# Designing a minibinder against ribosomal protein uL22

The target is the large ribosomal subunit protein uL22 from Myxococcia.

Target sequence: MTEQKKPKREKAKAEARKQARQDGPVTARLQAARISARKVRVLADVVRGMPVGEAITVLSFQQRAGAPLLQRVLHSAVANADQRKLDIDQLVVADVQIDKAGVMRRHLPRAHGRATPIRKQLAHITVKLAAPAAE

Starting binder: PTHAAMVTQAQVETAENMVAHFKANFPQFKDETDRVDAILQEKMARLAVDPGAVSVAEMKRFIQTLLNLLARFQRESQ

Folding the sequences together gives this model.
Amino acid sequence: MTEQKKPKREKAKAEARKQARQDGPVTARLQAARISARKVRVLADVVRGMPVGEAITVLSFQQRAGAPLLQRVLHSAVANADQRKLDIDQLVVADVQIDKAGVMRRHLPRAHGRATPIRKQLAHITVKLAAPAAE
Amino acid sequence: PTHAAMVTQAQVETAENMVAHFKANFPQFKDETDRVDAILQEKMARLAVDPGAVSVAEMKRFIQTLLNLLARFQRESQ
Repeated sequence: MTEQKKPKREKAKAEARKQARQDGPVTARLQAARISARKVRVLADVVRGMPVGEAITVLSFQQRAGAPLLQRVLHSAVANADQRKLDIDQLVVADVQIDKAGVMRRHLPRAHGRATPIRKQLAHITVKLAAPAAE
Repeated sequence: PTHAAMVTQAQVETAENMVAHFKANFPQFKDETDRVDAILQEKMARLAVDPGAVSVAEMKRFIQTLLNLLARFQRESQ
């Protein structure tokens, strides 16, 4: 009963969307990165719209803590594009989305730090690579 | 999206750090480095008076110029 709730029509639509997605943006995501969304958004503004190789290069000139994290996500996106056999030199950072992912509020596992609770902001980082608009 | 038409501190810092990198690593290209440094200082002076005086597009074109120089300096230093 529960497994048969997945309609066969949805599979046909999913296959059509999958085929269209083969020509769509290449996506990579880093979930729950240990950095605040605000700090990463500053860097996203620098690289949004840049060719992906240049984006990775300019992040090397940033000393902000989120730069290595955004570079990691961009490298993952490049690897995904390479698996699709896309030409990396034709890809730009079409979108960078940063979402708050909550906070890490657990006490230390061994110390149960009652006097020093740990509160670390987390962020989800999503990058999309695409070819520049035609024409 | 509402990333506005305002140049951010991170964008200015990128350009500053690239020019500093040229000064430190490519002293043989001092004339070109001095030229782009002067342009950067002019843009920073405009931004200090009016944060909208330099558009994001203008700053990104300038950073693109610095990227092109970096690639050239690296190639010609071989």

All structures and outcomes here are computed predictions of binding, and none comes from an assay.

## 1. L70F

The binder swap L70F leaves predicted affinity about the same. L70, on helix 3, rests against the target's F61, and phenylalanine keeps that contact while also reaching target T57. There seems to be room for a ring, but no reward for it. The starting design remains the baseline, the best design so far.

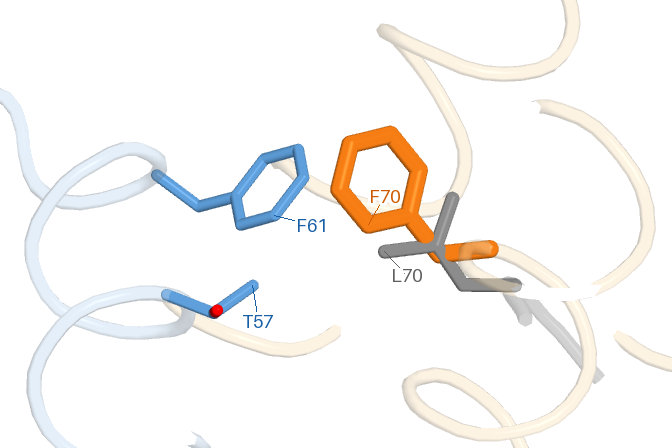
L70F beside target T57 and F61, with the old side chain in gray, the new one in orange and target residues in blue. In every panel, a dashed line is a polar contact in that particular model; the text counts only contacts that most of the models share.

## 2. I63F

With I63F, predicted affinity falls sharply. I63, on the binder's helix 3, only grazes target M50 and V58, and the mutant has no reliable docked pose. A rigid ring may crowd the interface or disturb the binder's own packing, so a light contact need not mean spare room.

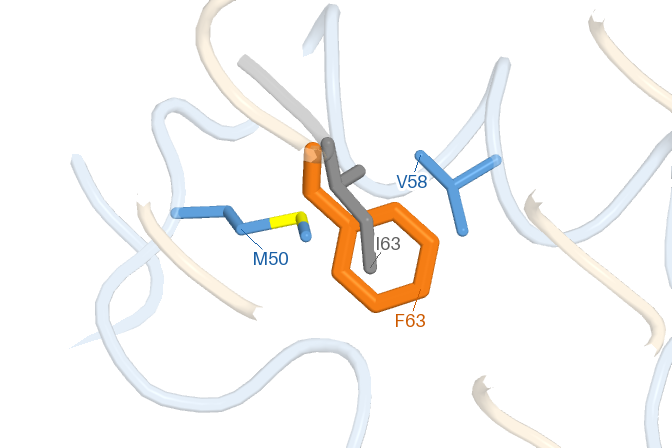
I63F with target M50 and V58.

## 3. Q9K

Q9K is predicted to be harmless, though no improvement. Glutamine at this helix 1 position just brushes the target's R64, as does lysine. The added positive charge probably stays far enough from the arginine to cost little. The baseline stands.

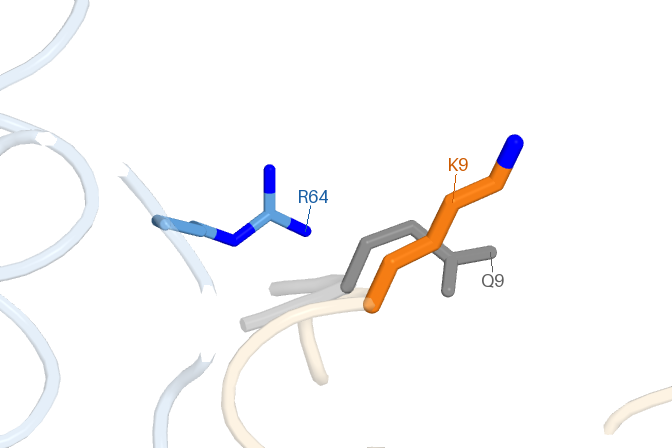
Q9K near target R64.

## 4. Q64E

Predicted affinity hardly moves with Q64E. The binder's Q64, on helix 3, hydrogen-bonds to target E54, whereas glutamate puts two negative charges close together. That would ordinarily be unfavorable, and the contacts do not explain why it is tolerated. Q64 stays.

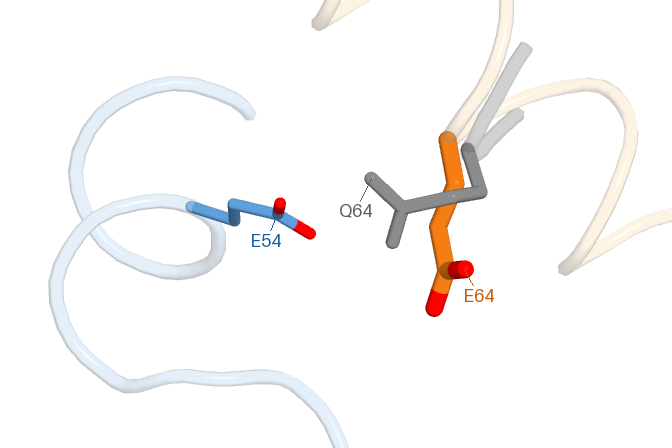
Q64E next to target E54.

## 5. L70V

The L70V mutant has lower predicted affinity. Valine still touches target F61, as leucine does, so no lost partner accounts for the drop. Valine branches close to the backbone and suits a helix less well than leucine or phenylalanine, which may be the reason.

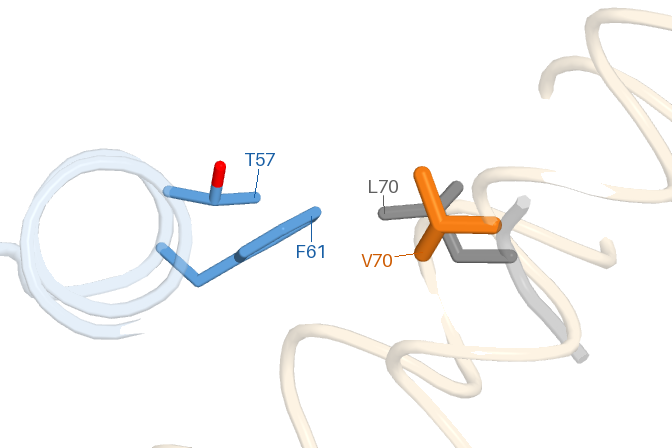
L70V with target T57 and F61.

## 6. E32D

E32D makes no appreciable difference to predicted affinity. The position lies on the binder's helix 2, and neither acid keeps a steady contact with the target. Shortening a side chain away from the interface, with its charge intact, would be expected to matter little. The baseline is unchanged.

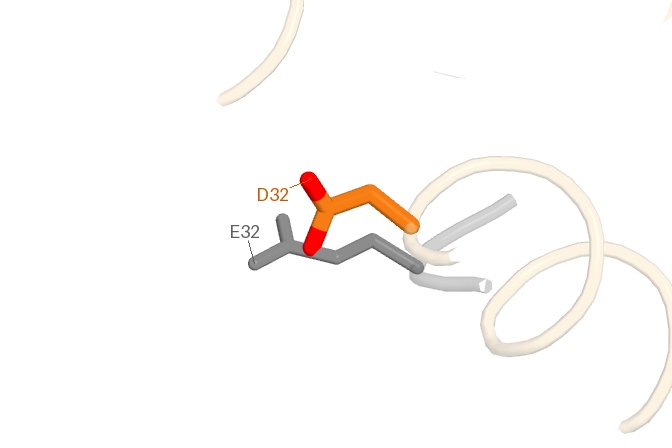
E32D, with no target residue close enough to be drawn.

## 7. A10S

A10S is predicted to be very harmful. A10, on the binder's helix 1, lies against target R64 and makes a backbone hydrogen bond to target Q62. With serine, the complex can no longer be placed confidently. Where backbone approaches the target this closely, even one hydroxyl may be hard to fit, or may lose water without gaining a partner.

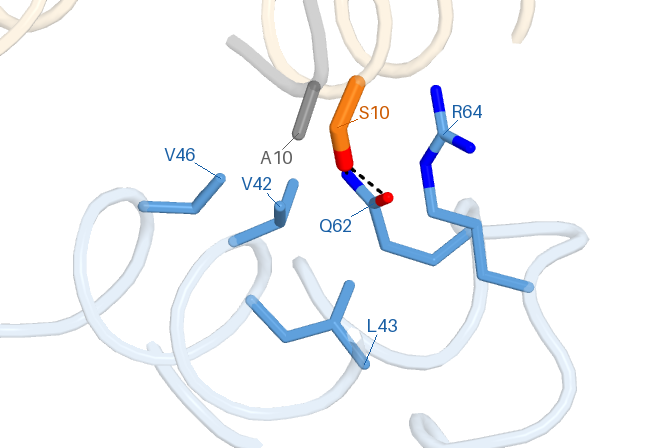
A10S among target V42, L43, V46, Q62 and R64.

## 8. K60R

Predicted affinity rises with K60R. Lysine, on the binder's helix 3, hydrogen-bonds to the backbone of target R48, while arginine reaches the backbones of target D45, V46 and R48. Here a target helix ends in a loop, and such places often leave carbonyl oxygens free. Arginine's several donors plausibly serve them well. This mutant becomes the baseline.

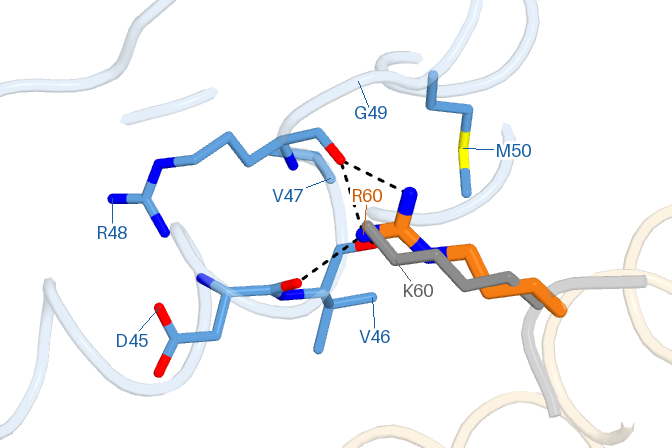
K60R beside the target stretch from D45 to M50.

## 9. L67R

L67R is far inferior to the new baseline by the computed score. The binder's L67, on helix 3, nestles against target E54, T57 and V58, and the arginine mutant finds no dependable pose. Although E54 offers an opposite charge, the likely cost of pushing a long, charged group into this snug patch appears to dominate.

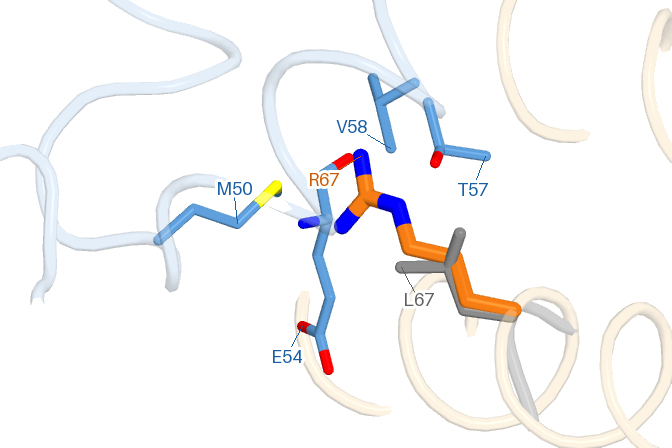
L67R laid onto the earlier design's pose, with target M50, E54, T57 and V58.

## 10. H21N

Predicted affinity is lower for H21N. Both side chains on the binder's helix 1 touch target F61, but asparagine lacks histidine's ring and probably covers the phenyl group less well. Elsewhere, binder R60 gains a contact with target M50 and loses its bond to the target D45 backbone, so the effect may not be purely local. H21 stays.

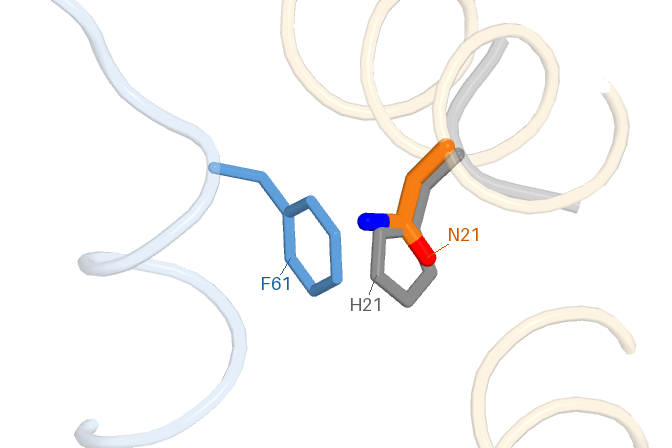
H21N against target F61.

## 11. M18W

M18W brings a steep fall in predicted affinity. M18, on the binder's helix 1, is another neighbor of target F61, and tryptophan leaves the docking uncertain. Methionine's flexible chain can mold itself around a ring, which a broad, rigid indole probably cannot do in the same space.

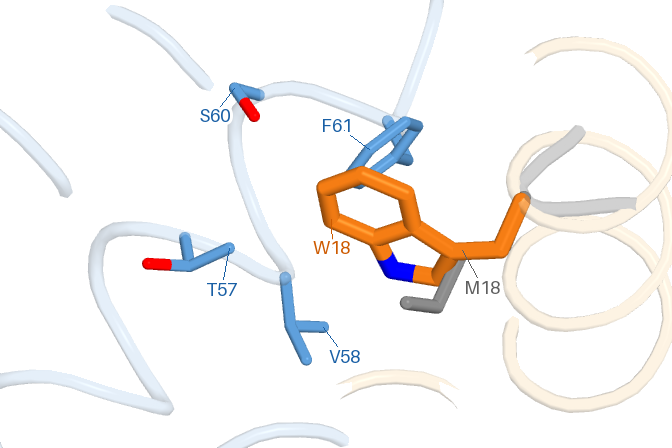
M18W placed on the earlier design's pose, with target T57, V58, S60 and F61.

## 12. T14V

For T14V, predicted affinity is higher. Threonine, on the binder's helix 1, touches target V58 and hydrogen-bonds to target Q62. Valine gives up that bond and packs against both residues. The two side chains have nearly the same shape, which suggests that this spot prefers a methyl group to a hydroxyl. The baseline is now K60R/T14V.

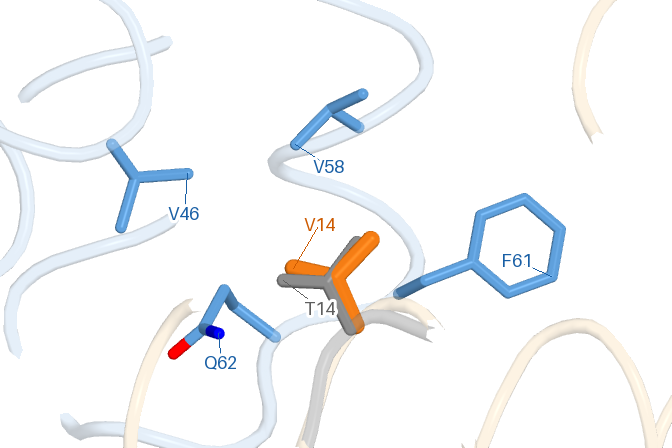
T14V among target V46, V58, F61 and Q62.

## 13. L70E

L70E is predicted to be helpful. Leucine's contact with target F61 disappears, and glutamate has no steady partner. The gains lie far away on the binder's helix 1: H3 and V7 now touch target V42, and H3 hydrogen-bonds to target D45.

The binder may settle a little differently, though the local contacts do not show why. Together with the phenylalanine and valine mutants, this suggests that touching F61 from position 70 counts for little. The baseline becomes K60R/T14V/L70E.

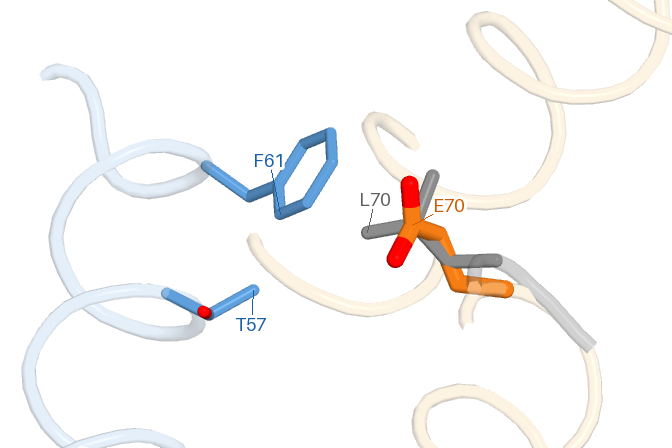
L70E with target T57 and F61.

## 14. Q9E

Predicted affinity drops a long way with Q9E. Binder position 9 loses its faint contact with target R64, and the newly gained contacts of binder H3 and V7 with target V42 and D45 vanish too. Weaker anchoring of the start of helix 1 may explain the loss. Simple charge pairing does not: lysine was tolerated near R64, while glutamate forms no salt bridge with it.

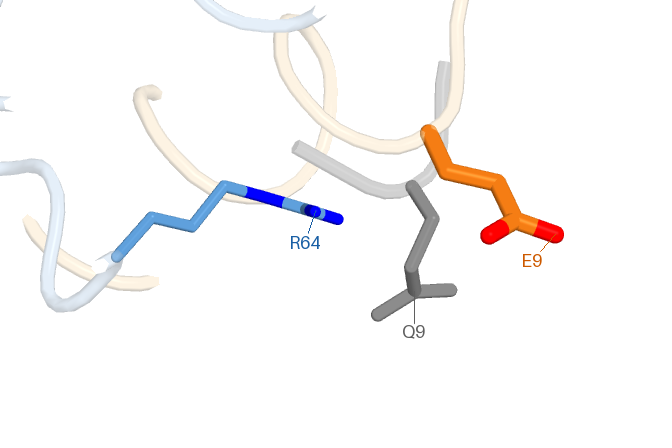
Q9E near target R64.

## 15. R60K

Reversing the earlier swap with R60K leaves predicted affinity roughly level. In this baseline, binder R60 bonds to the backbones of target D45, V46 and R48 and touches target M50. Lysine keeps the D45 and R48 bonds and leans on V46. It now reaches more of the backbone than it did at the start, which may be why arginine's advantage has faded. R60 is retained.

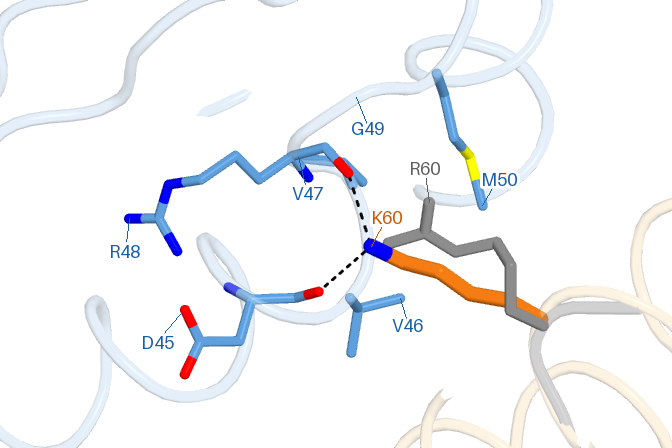
R60K alongside target residues D45 to M50.

## 16. E13Y

The E13Y mutant is inferior by the computed score. E13, on the binder's helix 1, forms a salt bridge with target R64, and tyrosine trades this for contact with target Q62. The uncharged ring apparently cannot make up for the lost ion pair.

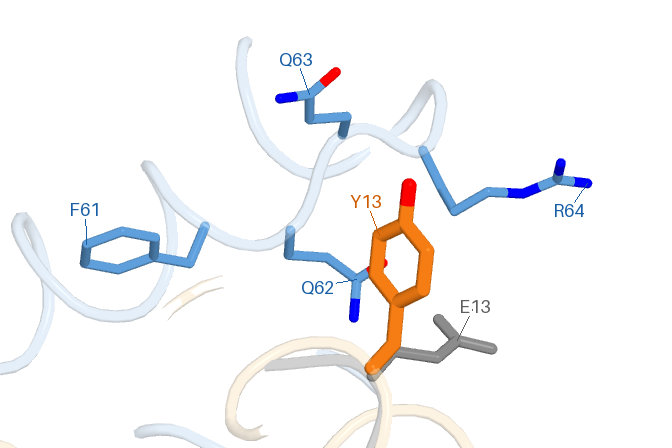
E13Y with target F61, Q62, Q63 and R64.

## 17. M18A

M18A is predicted to be severely harmful. Alanine is too short to stand in for binder M18 against target F61, and no convincing complex emerges. Since the larger tryptophan also loses heavily, the position probably needs a close match in size and shape.

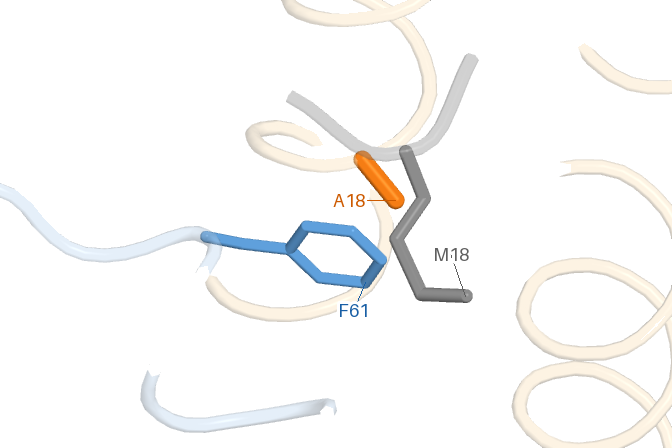
M18A facing target F61.

## 18. N17D

With N17D, predicted affinity is much lower. N17, on the binder's helix 1, both rests on target F61 and hydrogen-bonds to its backbone, while the mutant's placement is unreliable. Aspartate has almost the same shape but cannot donate a hydrogen bond. If the partner is the backbone carbonyl, as seems likely, the swap turns an attraction into a repulsion.

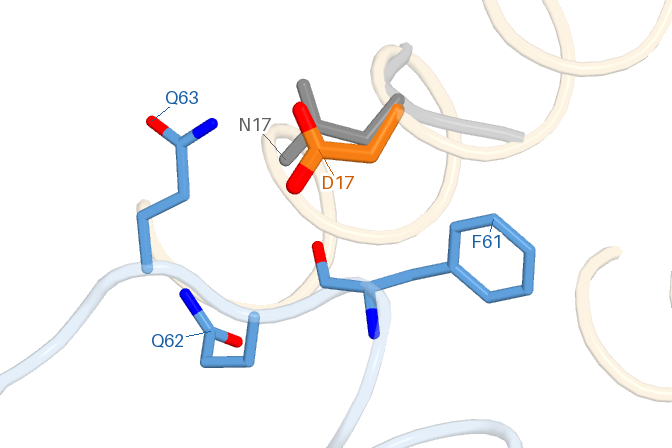
N17D overlaid on the earlier design's pose, with target F61, Q62 and Q63.

## 19. M18K

Predicted affinity falls steeply with M18K. The mutant yields no trustworthy pose in place of the one where binder M18 meets target F61. Lysine is long and flexible like methionine, but its charged tip is probably costly to bury. All three replacements point toward a need for a nonpolar side chain of moderate size.

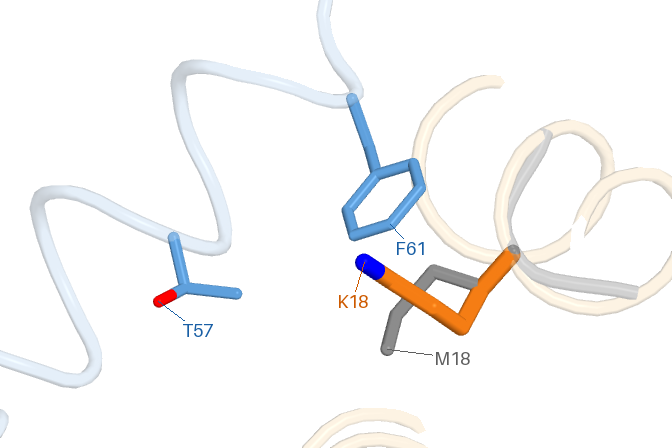
M18K set on the earlier design's pose, with target T57 and F61.

## What the predictions favor

The best design overall is K60R/T14V/L70E, with much higher predicted affinity than the start and a confidently modelled interface.

Final binder: PTHAAMVTQAQVEVAENMVAHFKANFPQFKDETDRVDAILQEKMARLAVDPGAVSVAEMRRFIQTLLNLEARFQRESQ

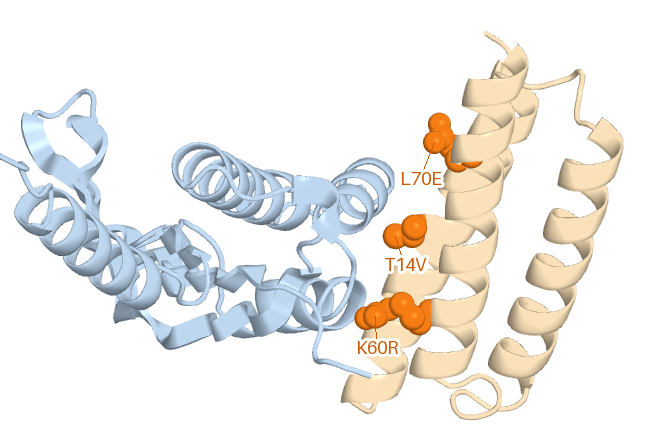
The final complex, with the target in pale blue, the binder in pale orange and side chains that differ from the start as orange spheres.

The predictions favor close, largely nonpolar packing around target T57, V58 and F61, supplied by binder helices 1 and 3. Binder position 14 does better with valine than threonine, 18 with methionine, 21 with the histidine ring, and 67 with leucine. Alanine at 10 and isoleucine at 63 are best left alone.

Around this core, the favored polar groups have specific partners. Binder N17 bonds to the target F61 backbone, and binder E13 pairs with target R64. At binder position 60, arginine, or lysine in the final setting, meets the target backbone from D45 to R48. The bond from binder Q64 to target E54 appears dispensable.

The start of helix 1 extends the interface, with binder H3, M6 and V7 covering target R38, R41, V42 and D45, and binder Q11 touching target V46. These positions were never swapped, so their ideal side chains are unknown. Binder position 70 needs no target contact and does best with glutamate, while valine is disfavored.

The swaps to avoid are those that put charge at binder positions 18 or 67, bulk at 18 or 63, a very small residue at 18, a hydroxyl at 10, or an acid at 9 or 17.